The starting design was a 91-residue minibinder modelled against a molybdenum-pterin binding domain-containing protein from Actinomycetota, with its strands paired to the target's and its helices lying across the adjoining surface.

Target sequence: MLVSTRNKIPARVVGITKGDATANVELDAAGLRLVAAITVEAADELGLREGSEVVALVKASDMMLAVDG

Starting binder: SNYVRIILESRSGRRLVMPPGPHGNEAIGQAGIELFKLLMRMSPELRDRVIEMAIEVVRRARSERELYRRLARLVRRARRLLEEEEAAAAQ

The two are predicted to dock like this:
């Protein structure tokens, strides 16, 4: 009930940029781009690497919209 | 904590970004996610048209109510355009 498939986006990892505590994980979803920010520890524990198949969970209640530029 | 940022870029180089924010609007956010999932199914040409429409909706809206109204309408139109494209491809 509380989990909707509408908020799940299957994607593939195309890049990972690790800082000290945070990893920015670039994802490809049918040619569209998402960037997930997770802890470096979480990325390591999940074994994330380029090519990993993932499901991005997106929480609608926290989203804003902006035009860049 | 973990979050996801969605980035849509048109061929003209303009971008629509859906970052997380502490004061997000659930209806607007859900409409944005729904639009993204429709875009995933579109041809590159239709996708670019719809991204440009979405950019203009966001740039021109003067209130959250107007933004939601226009975005919801765009989602309905995008769904119809995708259905037409899929029907044409099946013939």
């Amino acid at each position: 009930m509380l989990v909707s498939t509408r908020n799940k986006i299957p994607a593939r990892v195309v890049g990972i940029t690790k800082g000290d505590a945070t990893a920015n994980v670039e994802l490809d979803a049918a040619g569209l781009r998402l960037v997930a920010a997770i802890t470096v520890e979480a990325a390591d524990e999940l074994g994330l690497r380029e090519g990993s198949e993932v499901v991005a969970l997106v929480k609608a209640s926290d989203m804003m919209l902006a035009v860049d530029g | 904590s973990n979050y996801v940022r969605i980035i849509l870029e048109s061929r003209s180089g303009r971008r629509l970004v859906m970052p997380p924010g502490p004061h997000g609007n659930e209806a607007i956010g859900q409409a944005g996610i729904e639009l993204f999932k429709l875009l995933m199914r579109m041809s590159p040409e239709l996708r670019d048209r719809v991204i440009e429409m979405a950019i203009e909706v966001v740039r021109r809206a003067r209130s959250e109510r107007e933004l939601y109204r226009r975005l919801a309408r765009l989602v309905r139109r995008a769904r119809r355009l995708l259905e037409e494209e899929e029907a044409a491809a099946a013939q």

The binder's first strand made backbone hydrogen bonds with target Arg33, Val35 and Ala37, and its second with target Met64, Ala66 and Asp68. Helix 1 covered a hydrophobic patch around target Ile9 and Leu32 and reached the polar loop carrying target Arg6 and Asn7. Helix 2 rested against target Val67. All structures and binding outcomes here were computed, with nothing measured experimentally. Each candidate was made from the best design so far, called the template, and substitutions always refer to the binder.

p.Gly29Phe/p.Gln30Val: a worse predicted binder. In helix 1, the new phenylalanine packed against target Val58, Ala60 and Ser61, where glycine had made little contact, but valine could not keep glutamine's hydrogen bond to target Asn7. The pose shifted, possibly to accommodate the ring, and the backbone bond to target Asp68 was lost.

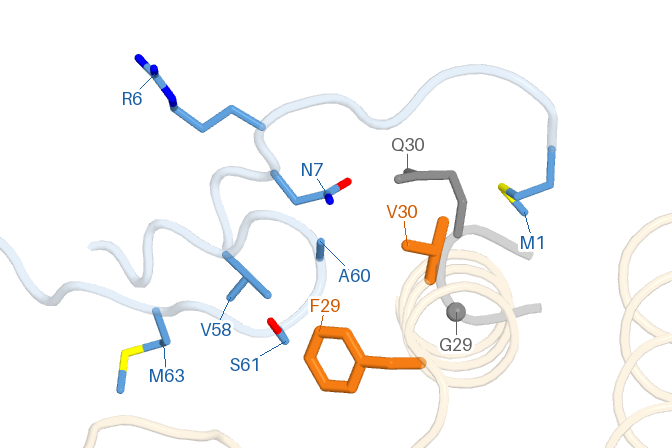
p.Gly29Phe/p.Gln30Val near target Asn7, Val58, Ala60 and Ser61, with old side chains gray, new ones orange and target residues blue. Dashes in these pictures mark polar contacts in a single prediction; the discussion ignores those that don't recur across predictions.

The bottom line on p.Leu16Ile/p.Arg47Ser was poorer predicted binding. Position 16, in the second strand, only grazed the target with either side chain. In helix 2, serine lost arginine's hydrogen bond to the target Ala30 backbone and its packing on target Leu32, making that loss of reach the likelier cause.

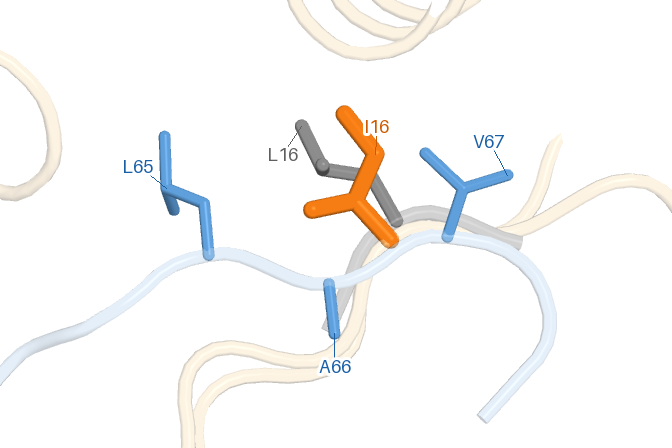
p.Leu16Ile beside target Leu65, Ala66 and Val67.

When p.Phe36Leu/p.Lys37Glu was introduced into the template, predicted binding weakened. In helix 1, the phenylalanine had covered target Ile9, Ala29, Leu32 and Leu34, while the lysine had hydrogen-bonded to the backbone of target Thr5 and Lys8. The candidate could not be placed reliably, so the effects of the smaller hydrophobe and reversed charge remained unclear.

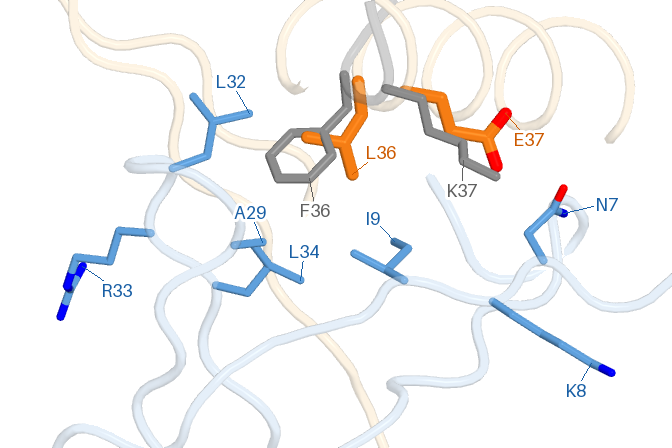
p.Phe36Leu/p.Lys37Glu with target Lys8, Ile9, Ala29, Leu32 and Leu34.

The p.Glu34Asp variant was expected to bind more tightly than the template. Both acids formed a salt bridge from helix 1 to target Arg6. The shorter aspartate may have held it with less flexibility, although the contacts showed no difference. This candidate became the template.

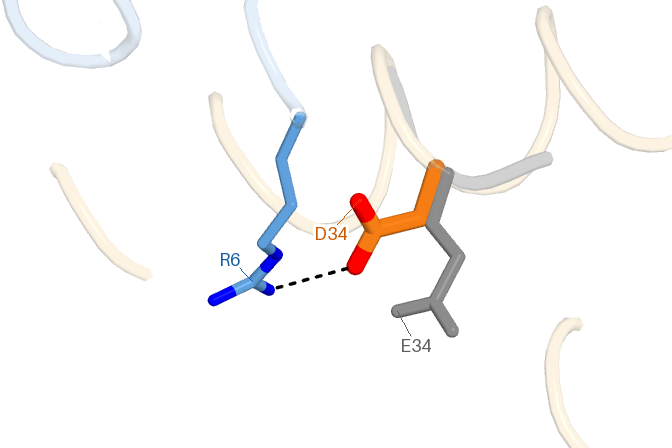
p.Glu34Asp beside target Arg6.

p.Val4Ile/p.Phe36Trp: a far worse predicted binder. In the first strand, isoleucine kept target Val58 but traded target Leu34 for Ala36 and Ala56. Tryptophan covered the same patch as phenylalanine, yet helix 1 lost its salt bridge to target Arg6 and its hydrogen bond to target Thr5. Added bulk at either position may have unsettled the helix.

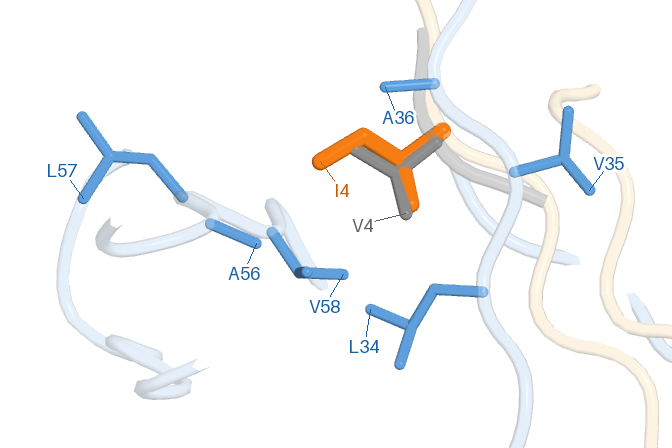
p.Val4Ile among target Leu34, Ala36, Ala56 and Val58.

For p.Ile28Met/p.Leu39Tyr, the bottom line was much poorer predicted binding. In helix 1, the isoleucine had packed against target Leu65 and the leucine had only brushed target Leu32. No dependable pose emerged, leaving no new contacts to explain the drop.

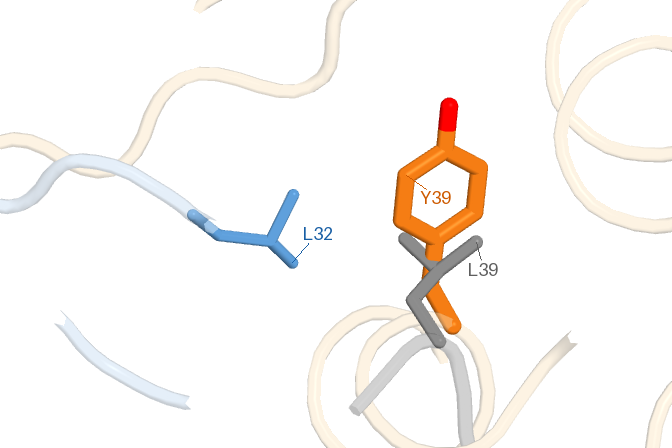
p.Leu39Tyr near target Leu32.

Introducing p.Met18Ala/p.Gln30Tyr weakened modelled binding. Alanine gave up most of methionine's packing from the second strand onto target Met63 and Leu65. Tyrosine still lay against target Arg6 and Ala60 but lacked the hydrogen bond to target Asn7. Either loss could have mattered.

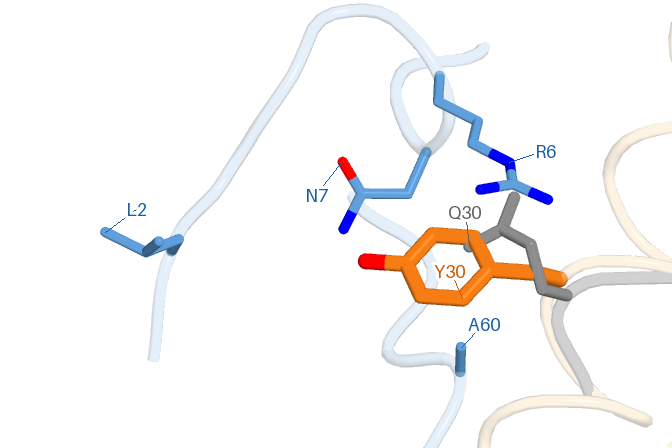
p.Gln30Tyr with target Arg6, Asn7 and Ala60.

Compared with the template, p.Pro19Gln/p.Gly24Pro was expected to bind more tightly. Glutamine kept the second strand's backbone bond to target Met64, without proline's packing there. In the following loop, the new proline packed against target Ser61 and Asp62, where glycine had hardly reached. A stiffer loop or a more natural strand residue may have helped, and both substitutions were carried forward.

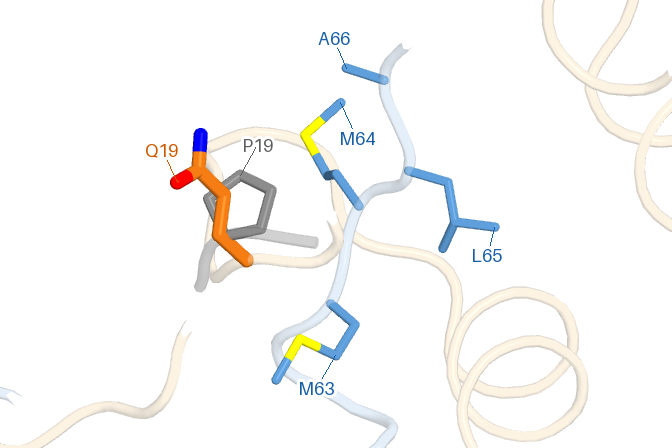
p.Pro19Gln alongside target Met63, Met64, Leu65 and Ala66.

p.Leu71Ile/p.Glu84Ala: a better predicted binder. In helix 3, isoleucine turned a glancing contact with target Leu65 into packing, while position 84 had no lasting target contact before or after. The hydrophobic fit plausibly outweighed the binder loop's lost contacts with target Asp62 and Met63, though neither substitution was tried alone. Both joined the template.

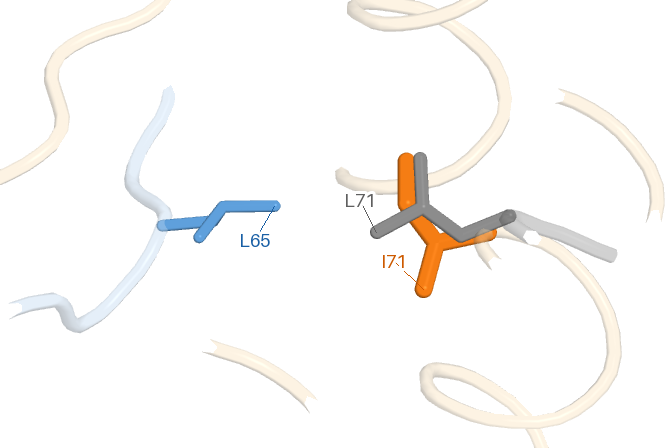
p.Leu71Ile beside target Leu65.

The verdict on p.Val4Ala/p.Gln19Lys was poorer predicted binding. Valine had packed against target Leu34, Ala36 and Val58, a surface that alanine only skimmed. Lysine preserved the backbone bond to target Met64, so underfilling at position 4 seemed the likelier explanation.

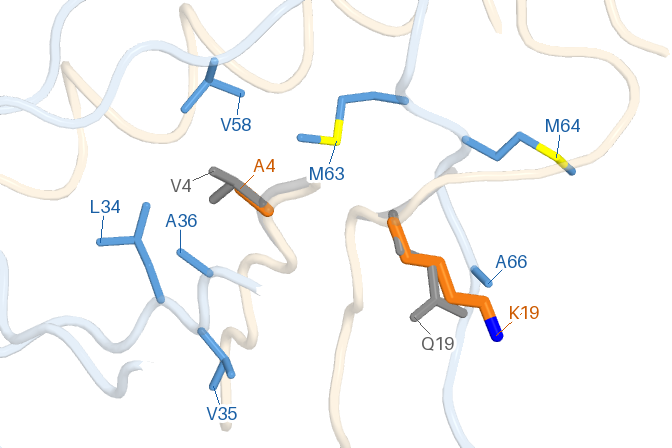
p.Val4Ala/p.Gln19Lys with target Leu34, Ala36, Val58 and Met64.

When p.Gln30Glu was introduced, computed binding weakened sharply. Glutamate kept the packing on target Arg6 and Ala60 and gained a salt bridge to that arginine, but lost the hydrogen bond to target Asn7. This suggested that the site favored an amide, which can donate hydrogen bonds, over another acid near binder Asp34.

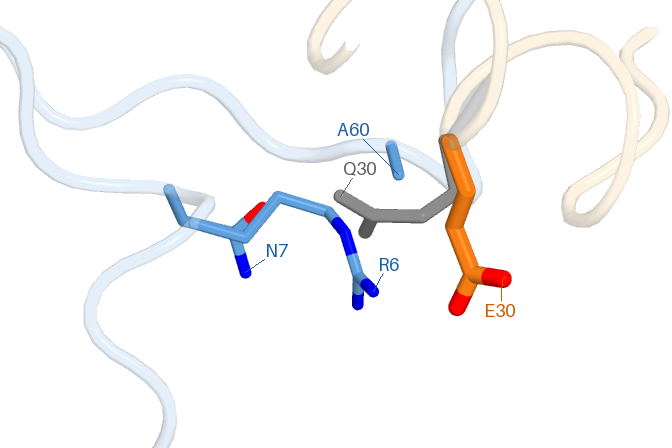
p.Gln30Glu among target Arg6, Asn7 and Ala60.

The p.His23Trp/p.Gly29Met variant was expected to bind far more weakly than the template. In the loop, tryptophan lost histidine's faint contact with target Met64. Methionine added packing on target Ala60, Met63, Met64 and Leu65, but the salt bridge to target Arg6 and the hydrogen bond to target Thr5 disappeared. A side chain in glycine's place may have nudged helix 1 aside.

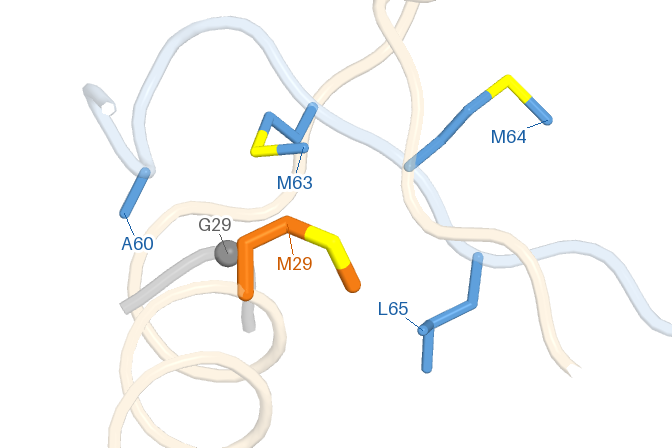
p.Gly29Met near target Ala60, Met63, Met64 and Leu65.

p.Arg5Tyr/p.Ile55Thr: a far worse predicted binder. Tyrosine kept the first strand's backbone bond to target Val35 and added packing there. In helix 2, the smaller, polar threonine nearly lost isoleucine's contact with target Val67. That was a plausible cost, though inseparable from the removal of the arginine.

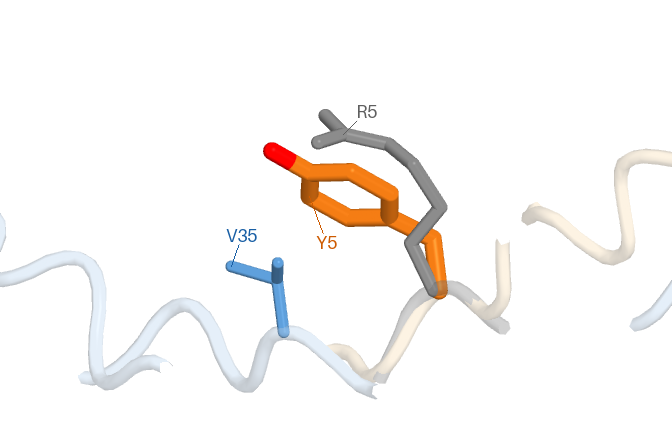
p.Arg5Tyr beside target Val35.

The bottom line on p.Gln30Lys/p.Lys37Asp was poorer modelled binding. The new lysine retained target Ala60 but lost target Arg6 and Asn7, perhaps through repulsion by the arginine. Aspartate made no sustained contact, giving up the old lysine's bonds to the backbone of target Thr5 and Lys8.

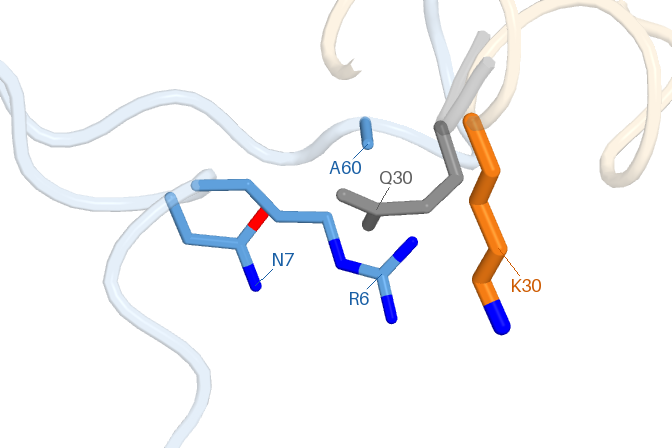
p.Gln30Lys with target Arg6, Asn7 and Ala60.

With p.Arg5Thr introduced into the template, predicted binding weakened. The backbone bond to target Val35 survived, although binder Tyr3 stopped packing against target Ala37. Threonine usually suits a strand, and its own contacts did not explain the result.

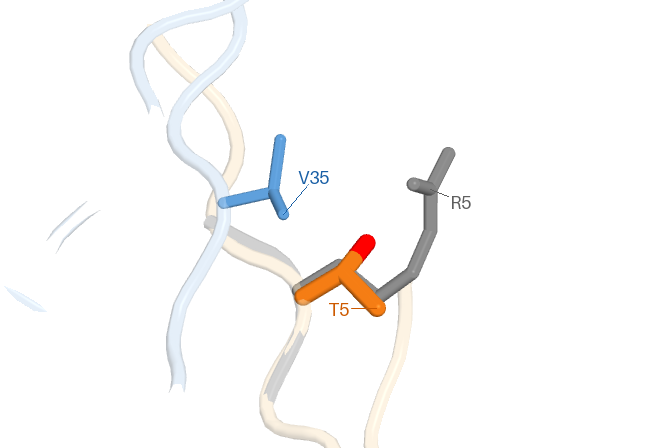
p.Arg5Thr next to target Val35.

The p.Glu26Met/p.Lys37Glu variant was expected to bind about as tightly as the template. In helix 1, methionine extended the packing on target Ala60 to Ser61. The new glutamate lost lysine's bonds to target Thr5 and Lys8 and its packing on target Arg6. Either the effects cancelled or neither mattered much, and the template was kept.

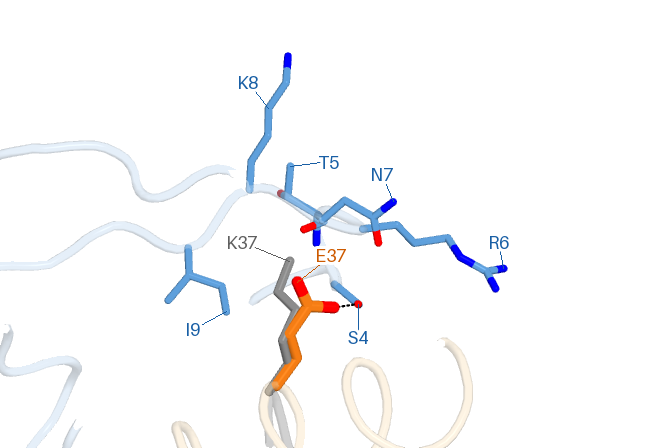
p.Lys37Glu near target Thr5, Arg6, Asn7 and Lys8.

p.Ser1Tyr/p.Lys37Gln: a far worse predicted binder. The binder's first residue only grazed target Ala37 in either form. Glutamine failed to replace lysine's hydrogen bonds to the target backbone, and binder Asp34 lost its salt bridge to target Arg6, suggesting a looser hold on that whole loop.

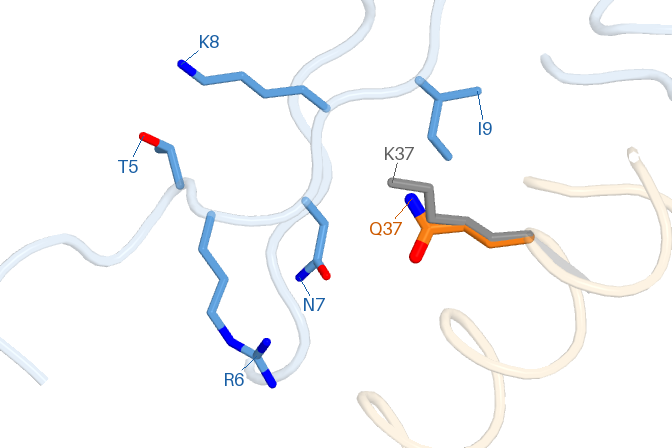
p.Lys37Gln with target Thr5, Arg6, Asn7, Lys8 and Ile9.

For p.Gly29Arg, the verdict was much poorer predicted binding. Arginine replaced glycine's marginal contacts with packing on target Lys59, Ala60 and Ser61, but the binder lost hydrogen bonds to target Asn7 and Asp68 and some packing on target Val67. As with phenylalanine and methionine here, crowding was a likely cause.

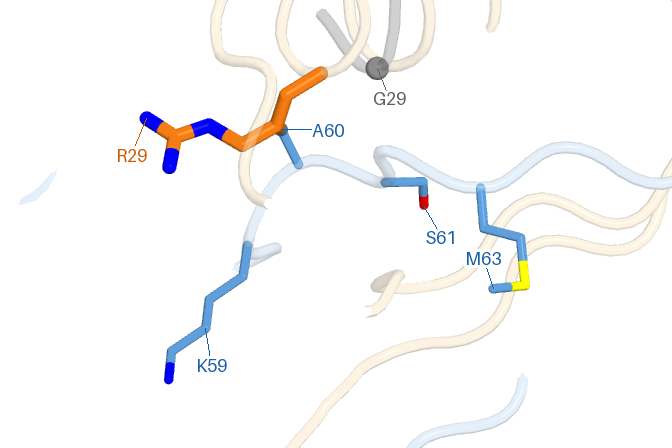
p.Gly29Arg near target Lys59, Ala60, Ser61 and Met63.

The best design overall carried p.Pro19Gln/p.Gly24Pro/p.Glu34Asp/p.Leu71Ile/p.Glu84Ala. It was predicted to bind far better than the starting design, with a confidently modelled interface.

Final binder: SNYVRIILESRSGRRLVMQPGPHPNEAIGQAGIDLFKLLMRMSPELRDRVIEMAIEVVRRARSERELYRRIARLVRRARRLLEAEEAAAAQ

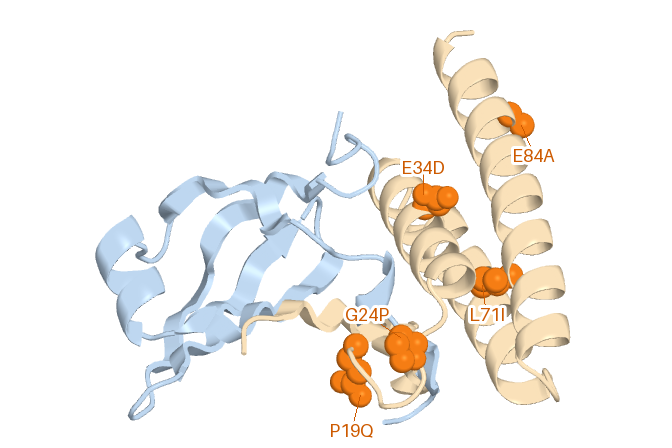
The whole final complex, with the target pale blue, the binder pale orange and side chains that differ from the start as orange spheres.

Taken together, the predictions favored a binder that paired its strands with the target's around Val35 and Ala66 and covered the neighboring surface with well-sized hydrophobic side chains. Binder Val4 met target Leu34 and Val58, binder Phe36 and Met40 covered the target Ile9 patch, binder Met18, Ile28 and Ile71 gathered on target Leu65, and binder Ile55 met target Val67. Binder Gln19 and Pro24 were favored as a pair. Because substitutions at these sites came in pairs, the individual preferences remained inferences.

Among the binder's polar positions, single substitutions supported a neutral amide at 30 facing target Asn7, a short acid at 34 facing target Arg6, and arginine over threonine at 5. Binder Lys37 and Arg47 supplied long hydrogen-bond donors to the target backbone, although one candidate lost the lysine at no net predicted cost. The predictions argued against replacing binder Gly29 with a bulky residue, trimming the hydrophobic contacts, or gaining new packing at the expense of the bonds to target Arg6 and Asn7.